# Editing an antibody Fv against a bacterial KTSC domain-containing protein

Target, a bacterial KTSC domain-containing protein: MERYKNLSGDSGVTAFEIGPDSITVRFNTGATYLYNIQSAGTGNIEKMQALANRGQGLNSYISRITRKMYAKKY

Starting Fv, numbered sequentially along each chain: VH: QVQLQQSGPELVRPGVSVKISCKGSGYTFTKHLMHWVKQSHAKSLEWIGVFYAGIDDINYNQKFKGRATMTVDKSSSTAYMELARLTSEDSAIYYCARGGDNRELPLYMAYWGQGTSVTVSS VL: DIVLTQSPASLAVSLGQRATISCRASESVSDLGISFFNWFQQKPGQPPKLLISAVSNRASGVPARFIGSGSGTDFSLNIHPVEEDDTAMYFCQQKGSSTLTFGGGTKLEIK

This is the structural model for those sequences.
């Protein structure tokens, strides 16, 4: 997984991994979630991938829009 | 080099189905997305959907759901799109387009096939 | 679906001058300061080609004279200086909703 930059300094997201149709997100609680185009749709996946690469706004987007749209919880 | 080779022109009657192929080469087929796009002069470009061959994930434009069926053959690195119950409004050029690499965001339509012309006539 | 309205439908521009193509979205395609908005170029007899991603990021091999800008609902593509090779259809695309949509296209000709 790649380390999340956490540019705001207060995000609970610690790491992520971008796949072709997906993003996997790890939180500071140790919880890890897989989101893909089947569970969240293409628009949400691309937005989350872009926010992950930027290092800011990913947790906010998940909390507002995609929180329950995961394909798998670890 | 990435190449997408599509099947040849189709001339079909109204009410039947057409199945278009798109063979990918120069990359690992199961590690990239494949989009399908319709282009008609009357309606410009319309997105049909996207398929991820790695785990068979799929997302359709709601407008085409139930008429379009996207499938893949992983052994031949070939994507297929079948469109059912054709009318004259389905006469168009149909493209496959491969997603980008993870560095360029995977959902971009980065590489395009040459297009497949479908003509629906009585 | 988010409707993209391009203007003008066609334009003719003198060699070396500026071409401006506008695209308006029926609702915002921006969230958290990111706009999911692309431009494609399609030369006669060819498939579309990704020109600009994320509003302003030129795709590999695209000359600096192609400049994308905008936010929210209003986006533009500027081409300056226009060259003979720029004769093409130009399409905007949004990915801000679950369904990807394209604008109706703008034909650019060099007069």
């Amino acid at each position: 997984m790649e380390r999340y930059k956490n540019l705001s300094g207060d995000s609970g997201v610690t790491a992520f991994e971008i796949g072709p149709d997906s993003i996997t997100v790890r939180f500071n609680t140790g919880a890890t979630y897989l989101y893909n185009i089947q569970s969240a749709g293409t628009g949400n996946i691309e937005k989350m991938q872009a926010l992950a690469n930027r290092g800011q706004g990913l947790n906010s987007y998940i909390s507002r829009i995609t929180r329950k749209m995961y394909a798998k919880k670890y | 080099q990435v190449q997408l080779q599509q099947s040849g022109p189709e001339l079909v009657r109204p009410g039947v189905s057409v199945k278009i192929s798109c063979k990918g080469s120069g990359y690992t087929f199961t590690k990239h997305l494949m989009h399908w796009v319709k282009q008609s002069h009357a309606k410009s470009l319309e997105w049909i959907g996207v398929f991820y061959a790695g785990i068979d994930d799929i997302n359709y434009n709601q407008k085409f759901k139930g008429r379009a069926t996207m499938t893949v053959d992983k052994s031949s690195s070939t994507a297929y799109m079948e469109l059912a119950r054709l009318t004259s409004e389905d006469s168009a050029i149909y493209y496959c387009a491969r997603g980008g690499d993870n560095r360029e965001l995977p959902l971009y339509m980065a590489y395009w096939g040459q297009g497949t012309s479908v003509t629906v006539s009585s | 679906d988010i409707v993209l309205t391009q203007s003008p439908a066609s334009l003719a521009v003198s060699l070396g001058q500026r071409a401006t193509i506008s695209c308006r979205a029926s609702e915002s395609v921006s969230d958290l300061g990111i706009s999911f908005f692309n431009w494609f170029q399609q030369k006669p007899g060819q498939p579309p080609k990704l020109l600009i991603s994320a509003v302003s990021n030129r795709a590999s091999g695209v000359p600096a004279r192609f400049i994308g800008s905008g936010s929210g609902t209003d986006f533009s593509l500027n081409i300056h200086p226009v060259e003979e090779d720029d004769t093409a259809m130009y399409f905007c695309q949004q990915k801000g909703s679950s369904t990807l949509t394209f604008g109706g296209g703008t034909k650019l000709e060099i007069k």

None of these binders has been made or assayed, so every structure and binding effect is a prediction.

## 1. Heavy-chain p.Tyr52Glu

In silico, this variant's affinity declines relative to the current lead, the starting design. In CDR-H2, Tyr52 rests against target Pro20 and Asp21, whereas the glutamate variant has no reliable pose. Losing the ring and placing an acid near Asp21 probably both hurt.

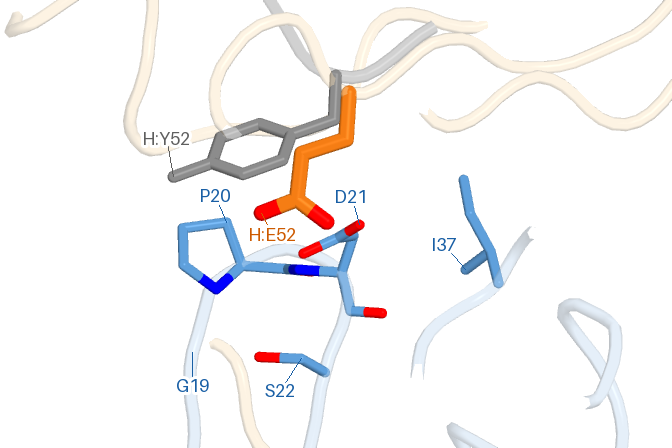
Heavy-chain p.Tyr52Glu laid onto the earlier pose near target Pro20 and Asp21, with the old side chain gray, the new one orange and target residues blue. Here and below, any dashes link polar atoms that lie close in one sampled model; some don't hold up in repeat predictions, and the text doesn't count them.

## 2. Light-chain p.Phe36Glu

With this edit, the binder is predicted to bind less strongly. Phe36 in CDR-L1 lies against target Glu46 and Lys47; with glutamate, the binder cannot be placed confidently. These charged target residues also have nonpolar stems, which likely suit a hydrophobic partner better than an acid that could repel Glu46.

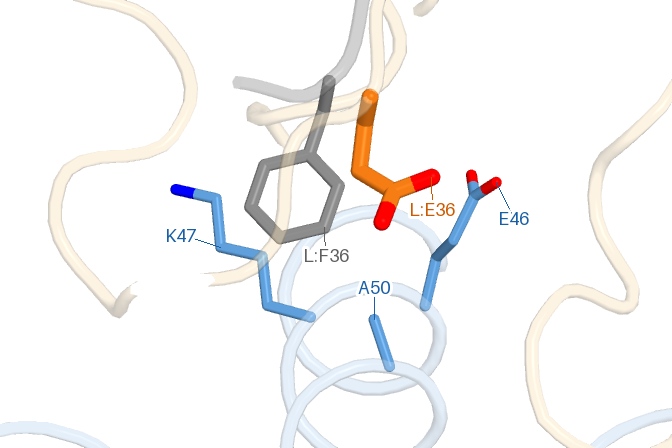
Light-chain p.Phe36Glu laid onto the earlier pose near target Glu46, Lys47 and Ala50.

## 3. Heavy-chain p.Pro106Asn

We'd expect this variant to bind more weakly than the current lead. Pro106 in CDR-H3 nestles against target Ile18, Pro20 and Gln49, while the asparagine variant's pose is uncertain. A short polar amide may cover this largely nonpolar patch poorly.

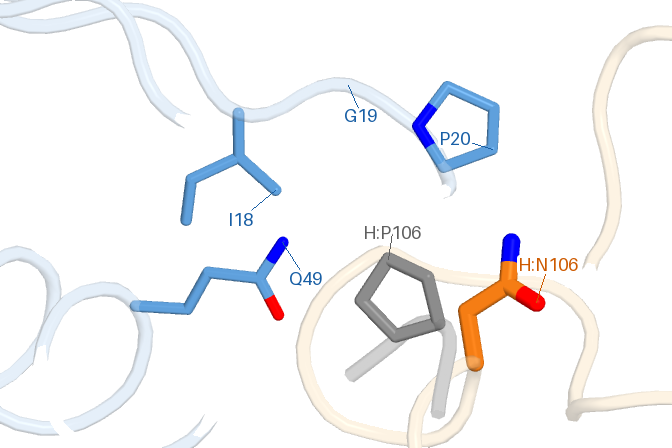
Heavy-chain p.Pro106Asn laid onto the earlier pose near target Ile18, Pro20 and Gln49.

## 4. Light-chain p.Leu32Thr and p.Ser98Val

This variant's predicted grip on the target loosens. Leu32 in CDR-L1 contacts target Leu51, Gly57 and Tyr61, and its backbone hydrogen-bonds to target Arg54. The backbone of Ser98 in CDR-L3 bonds to target Thr42. No dependable pose emerges for the variant. Threonine offers less hydrophobic surface and valine could distort its loop, but neither edit can be singled out.

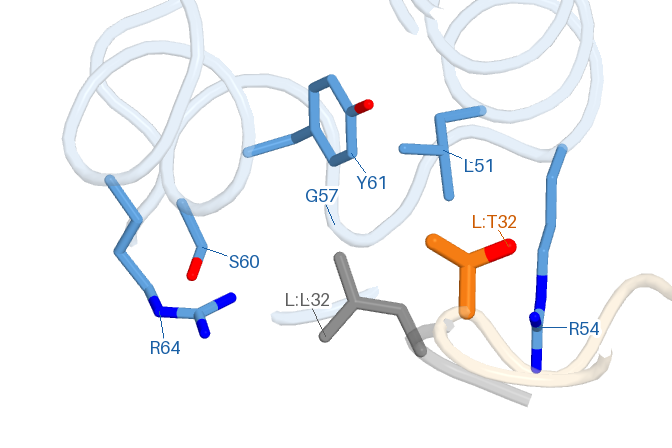
Light-chain p.Leu32Thr near target Leu51, Arg54, Gly57 and Tyr61.

## 5. Heavy-chain p.Tyr52Asn

With this edit, the modeled binder grips the target worse. Tyrosine's contacts with target Pro20 and Asp21 again give way to an unreliable pose. Asparagine is neutral, so charge alone cannot explain both results here; the broad ring that both replacements lack probably matters.

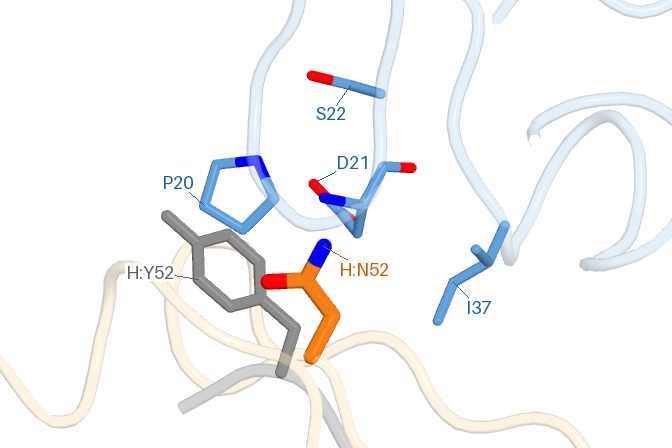
Heavy-chain p.Tyr52Asn laid onto the earlier pose near target Pro20 and Asp21.

## 6. Heavy-chain p.Ile55Arg

The modeled complex suggests that this edit tightens binding, and the variant becomes the current lead. Ile55 in CDR-H2 only grazes target Asp21 and Asn36. Arginine forms a salt bridge with target Asp21, hydrogen-bonds to Ser22 and lies against Leu34. Its reach and positive charge seem to suit this acidic edge. Elsewhere, light-chain Asp31 gains a salt bridge to target Lys47, while heavy-chain Asn59 loses its bond to target Thr42.

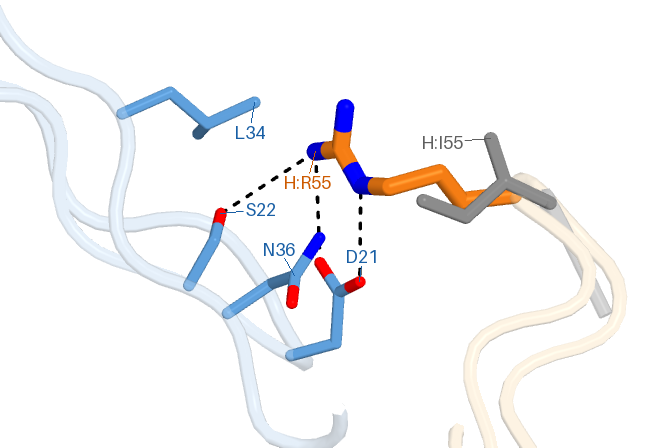
Heavy-chain p.Ile55Arg near target Asp21, Ser22, Leu34 and Asn36.

## 7. Heavy-chain p.Pro106Arg

In silico, this variant's affinity is about level with that of the current lead, which stays. Proline and arginine both lean on target Pro20. Arginine's long aliphatic stem may stand in for the ring in a way that the shorter asparagine cannot.

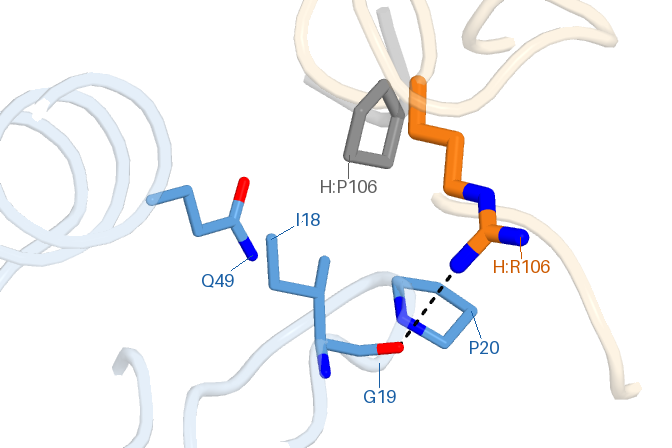
Heavy-chain p.Pro106Arg near target Ile18, Gly19, Pro20 and Gln49.

## 8. Heavy-chain p.Leu33Tyr and light-chain p.Gly96Pro

Edited this way, the binder is predicted to bind far less strongly. Leu33 in CDR-H1 touches target Pro20 and Asp21, and the backbone of Gly96 in CDR-L3 hydrogen-bonds to target Lys47. The variant has no trustworthy pose. Tyrosine may crowd the site and proline may force a different backbone shape, but their effects cannot be separated.

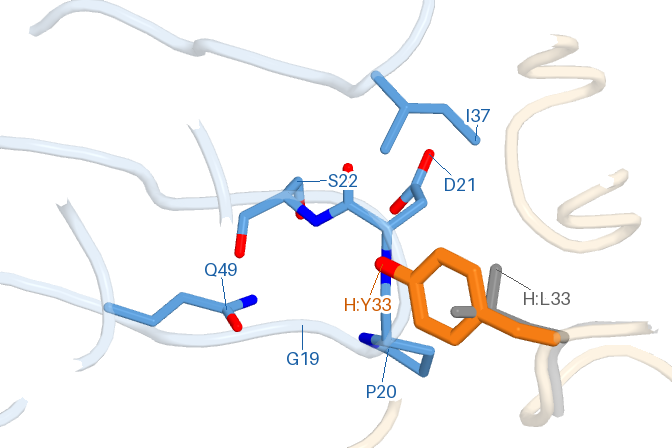
Heavy-chain p.Leu33Tyr laid onto the earlier pose near target Pro20 and Asp21.

## 9. Light-chain p.Phe36Leu

We'd expect stronger binding from this variant, which becomes the current lead. Leucine keeps phenylalanine's contacts with target Glu46 and Lys47 but lets go of Ala50. Light-chain Leu32 regains contact with target Gly57, while light-chain Asp31 and Gly96 lose their bonds to target Lys47. The contacts do not readily explain the gain; a smaller side chain that is still hydrophobic may fit the helix better.

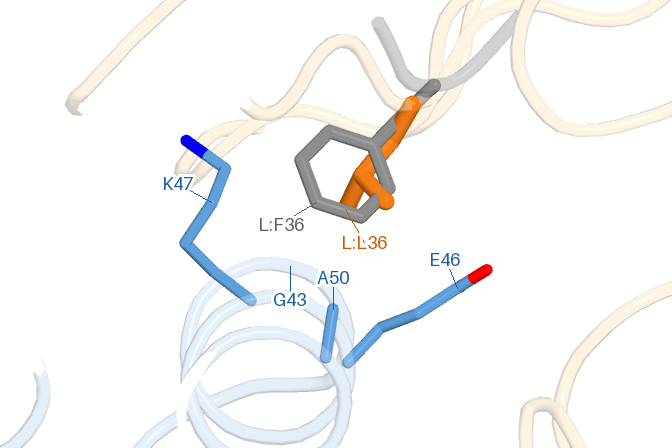
Light-chain p.Phe36Leu near target Glu46, Lys47 and Ala50.

## 10. Heavy-chain p.Asp57Ile

This variant's computed grip loosens sharply. Asp57 in CDR-H2 sits near the like charge of target Asp21, but also touches target Asn36 and hydrogen-bonds to the backbone of Ile37 and Gln38. Isoleucine merely rests on those last two residues, and heavy-chain Arg55 loses its bond to target Ser22. The lost hydrogen bonds apparently outweigh any relief from repulsion.

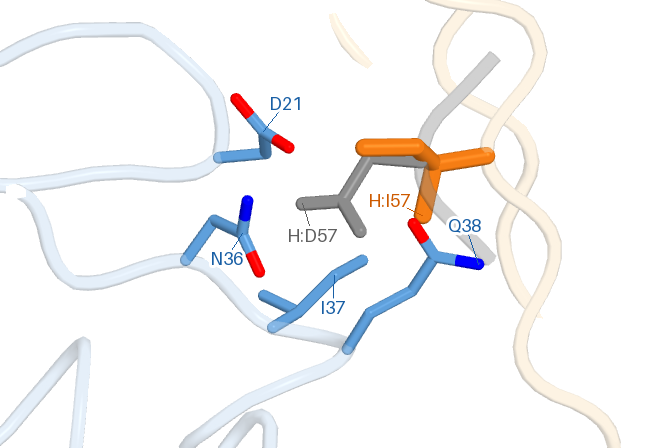
Heavy-chain p.Asp57Ile near target Asp21, Asn36, Ile37 and Gln38.

## 11. Heavy-chain p.Asp57Gln and p.Pro106Arg

With these edits, the binder is predicted to grip better, and both enter the current lead. Gln57 trades aspartate's bonds to the target backbone for one to target Asn36, and touches Ile37 and Gln38. Arg106 keeps proline's contact with target Pro20, drops Gln49 and bonds to the backbone of Gly19. Heavy-chain Ile58 and Tyr108 gain hydrogen bonds to target Gln38 and Glu46, respectively, though some packing is lost elsewhere.

Glutamine plausibly helps by staying polar without repelling target Asp21. However, p.Pro106Arg alone was neutral only on an earlier lead, and p.Asp57Gln is never tried alone, so the credit belongs to the pair.

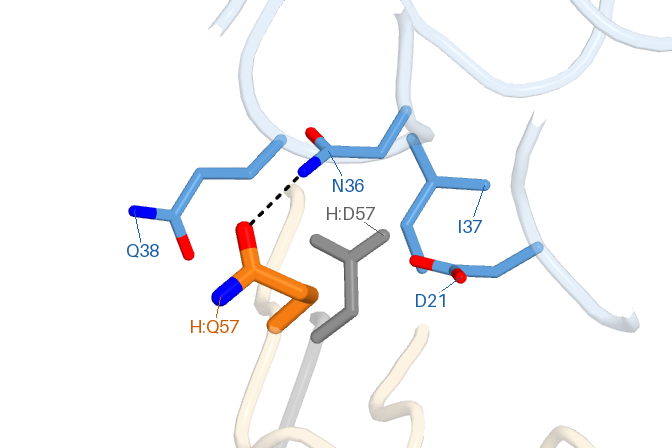
Heavy-chain p.Asp57Gln near target Asp21, Asn36, Ile37 and Gln38.

## 12. Light-chain p.Ser97Thr

The modeled complex suggests that this edit leaves binding about the same, so the current lead keeps serine. Ser97 in CDR-L3 hydrogen-bonds to target Asn44, and threonine does so through its backbone. The extra methyl group appears to add little.

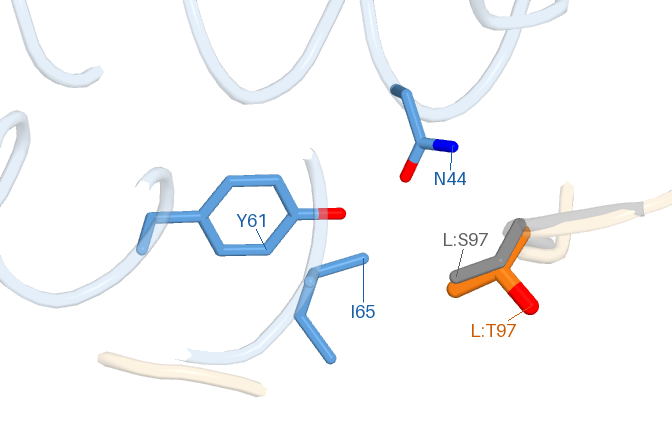
Light-chain p.Ser97Thr near target Asn44, Tyr61 and Ile65.

## 13. Light-chain p.Ile34Pro

In silico, this variant's affinity falls below the current lead's. Ile34 in CDR-L1 covers target Ala50 and Leu51, whereas proline reaches only Ala50. Light-chain Leu32 also loses target Leu51, and light-chain Asp31 loses target Tyr61 and its salt bridge to Arg64. Proline probably costs hydrophobic coverage and may also reshape the loop.

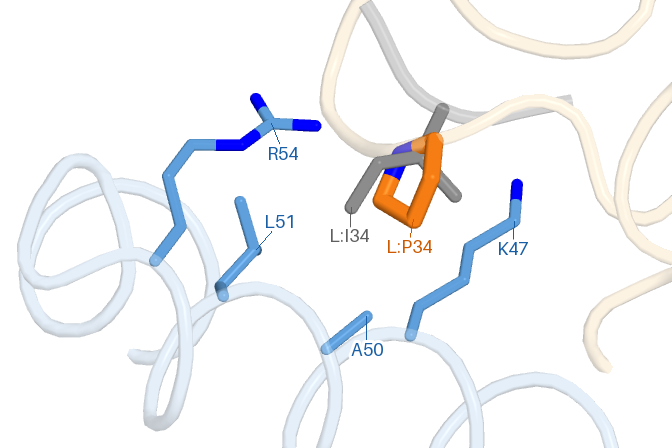
Light-chain p.Ile34Pro near target Lys47, Ala50, Leu51 and Arg54.

## 14. Heavy-chain p.Arg106Val

With this edit, the binder is expected to bind much less strongly. Arginine rests on target Pro20 and bonds to the backbone of Gly19, while valine only brushes Pro20 and Gln49. Since proline also serves here without that bond, close contact with target Pro20 may be the shared requirement. Hydrophobicity alone seems insufficient.

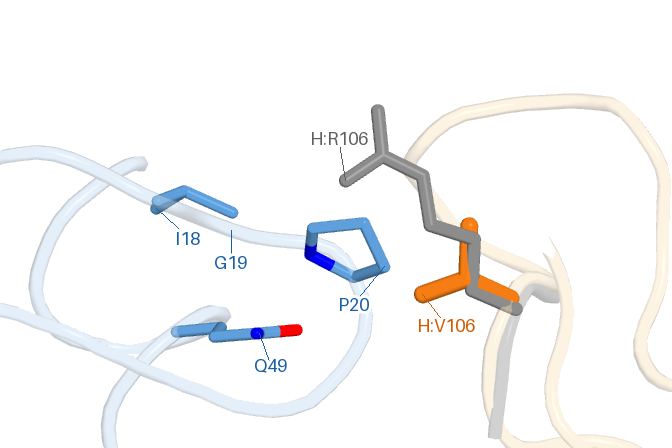
Heavy-chain p.Arg106Val near target Gly19, Pro20 and Gln49.

## 15. Heavy-chain p.Glu104Leu

For this variant, we'd expect stronger binding, and it becomes the current lead. Glu104 in CDR-H3 has no consistent contact with the target, whereas leucine settles against target Gln49 and Asn53. It likely covers this helix surface without the cost of stripping water from an unpaired charge. Heavy-chain Leu33 also regains target Pro20, and heavy-chain Asn59 touches target Ile37 and bonds to the backbone of Thr42.

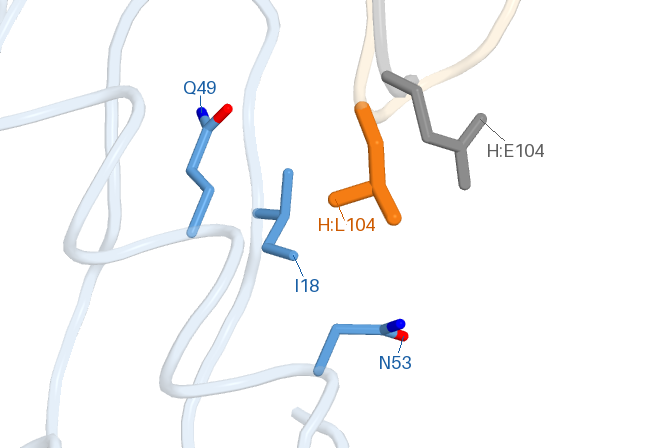
Heavy-chain p.Glu104Leu near target Ile18, Gln49 and Asn53.

## 16. Light-chain p.Asp31Phe

This variant's predicted grip becomes much looser. Asp31 in CDR-L1 touches target Tyr61 and forms a salt bridge with Arg64. Phenylalanine loses both and lies against target Lys47 instead, while light-chain Leu32 slips off target Gly57. The ring's new contact seems a poor substitute for the charge pair.

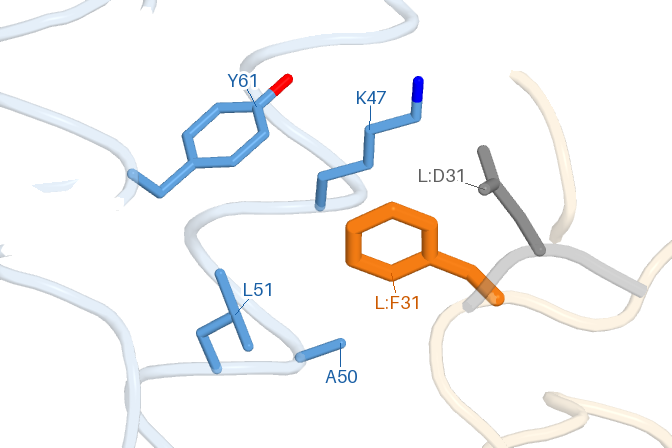
Light-chain p.Asp31Phe near target Lys47, Ala50, Leu51 and Tyr61, with the old binder laid onto the new pose.

## 17. Light-chain p.Ile34Ala

With this edit, the modeled binder grips the target far worse. Isoleucine spans target Lys47, Ala50 and Leu51, but alanine touches only Lys47. Alanine and proline both lose Leu51, suggesting that this position needs a hydrophobic side chain large enough to reach it.

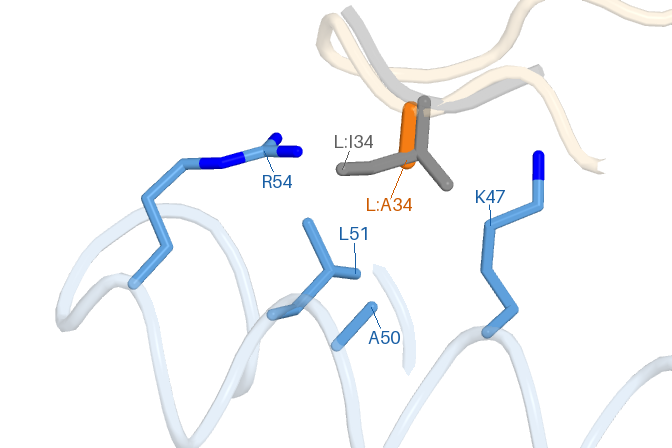
Light-chain p.Ile34Ala near target Lys47, Ala50, Leu51 and Arg54.

## The final design

The best design overall is variant 15, which carries heavy-chain p.Ile55Arg, p.Asp57Gln, p.Glu104Leu and p.Pro106Arg, plus light-chain p.Phe36Leu. It is predicted to bind far better than the starting design, with a confidently modeled interface.

Final sequence: VH: QVQLQQSGPELVRPGVSVKISCKGSGYTFTKHLMHWVKQSHAKSLEWIGVFYAGRDQINYNQKFKGRATMTVDKSSSTAYMELARLTSEDSAIYYCARGGDNRLLRLYMAYWGQGTSVTVSS VL: DIVLTQSPASLAVSLGQRATISCRASESVSDLGISLFNWFQQKPGQPPKLLISAVSNRASGVPARFIGSGSGTDFSLNIHPVEEDDTAMYFCQQKGSSTLTFGGGTKLEIK

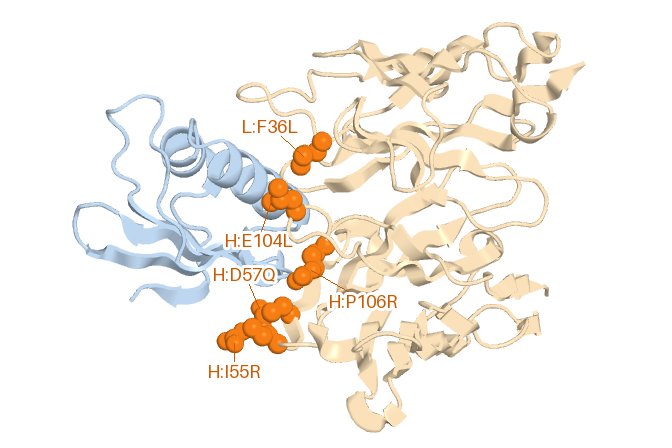
The whole final complex, with the target pale blue, the binder pale orange and the side chains that differ from the start as orange spheres.

## What this target wants from a binder

Around the target's Pro20–Asp21 loop, the predictions favor close packing from heavy-chain Leu33, an aromatic ring at heavy-chain 52, and arginine or proline at heavy-chain 106. Arginine at heavy-chain 55 helps when introduced, although it is not among the final model's main contacts. Beside target Asn36 to Gln38, heavy-chain 57 appears to need a hydrogen-bonding side chain, with neutral glutamine in the best design.

Along the target helix from Thr42 to Arg54, the predictions favor sizable aliphatic side chains: light-chain Leu32, Ile34 and Leu36, and heavy-chain Leu104, alongside the unedited heavy-chain Leu107. Polar anchors complete the modeled interface. Light-chain Asp31 pairs with target Arg64, light-chain Lys95 and heavy-chain Tyr108 engage target Glu46, and heavy-chain Arg103 pairs with target Glu2.

The predictions disfavor glutamate at heavy-chain 52 or light-chain 36, asparagine at heavy-chain 52 or 106, and valine at heavy-chain 106. They also argue against shrinking light-chain Ile34, or trading the polar bonds at heavy-chain 57 and light-chain 31 for purely hydrophobic contact.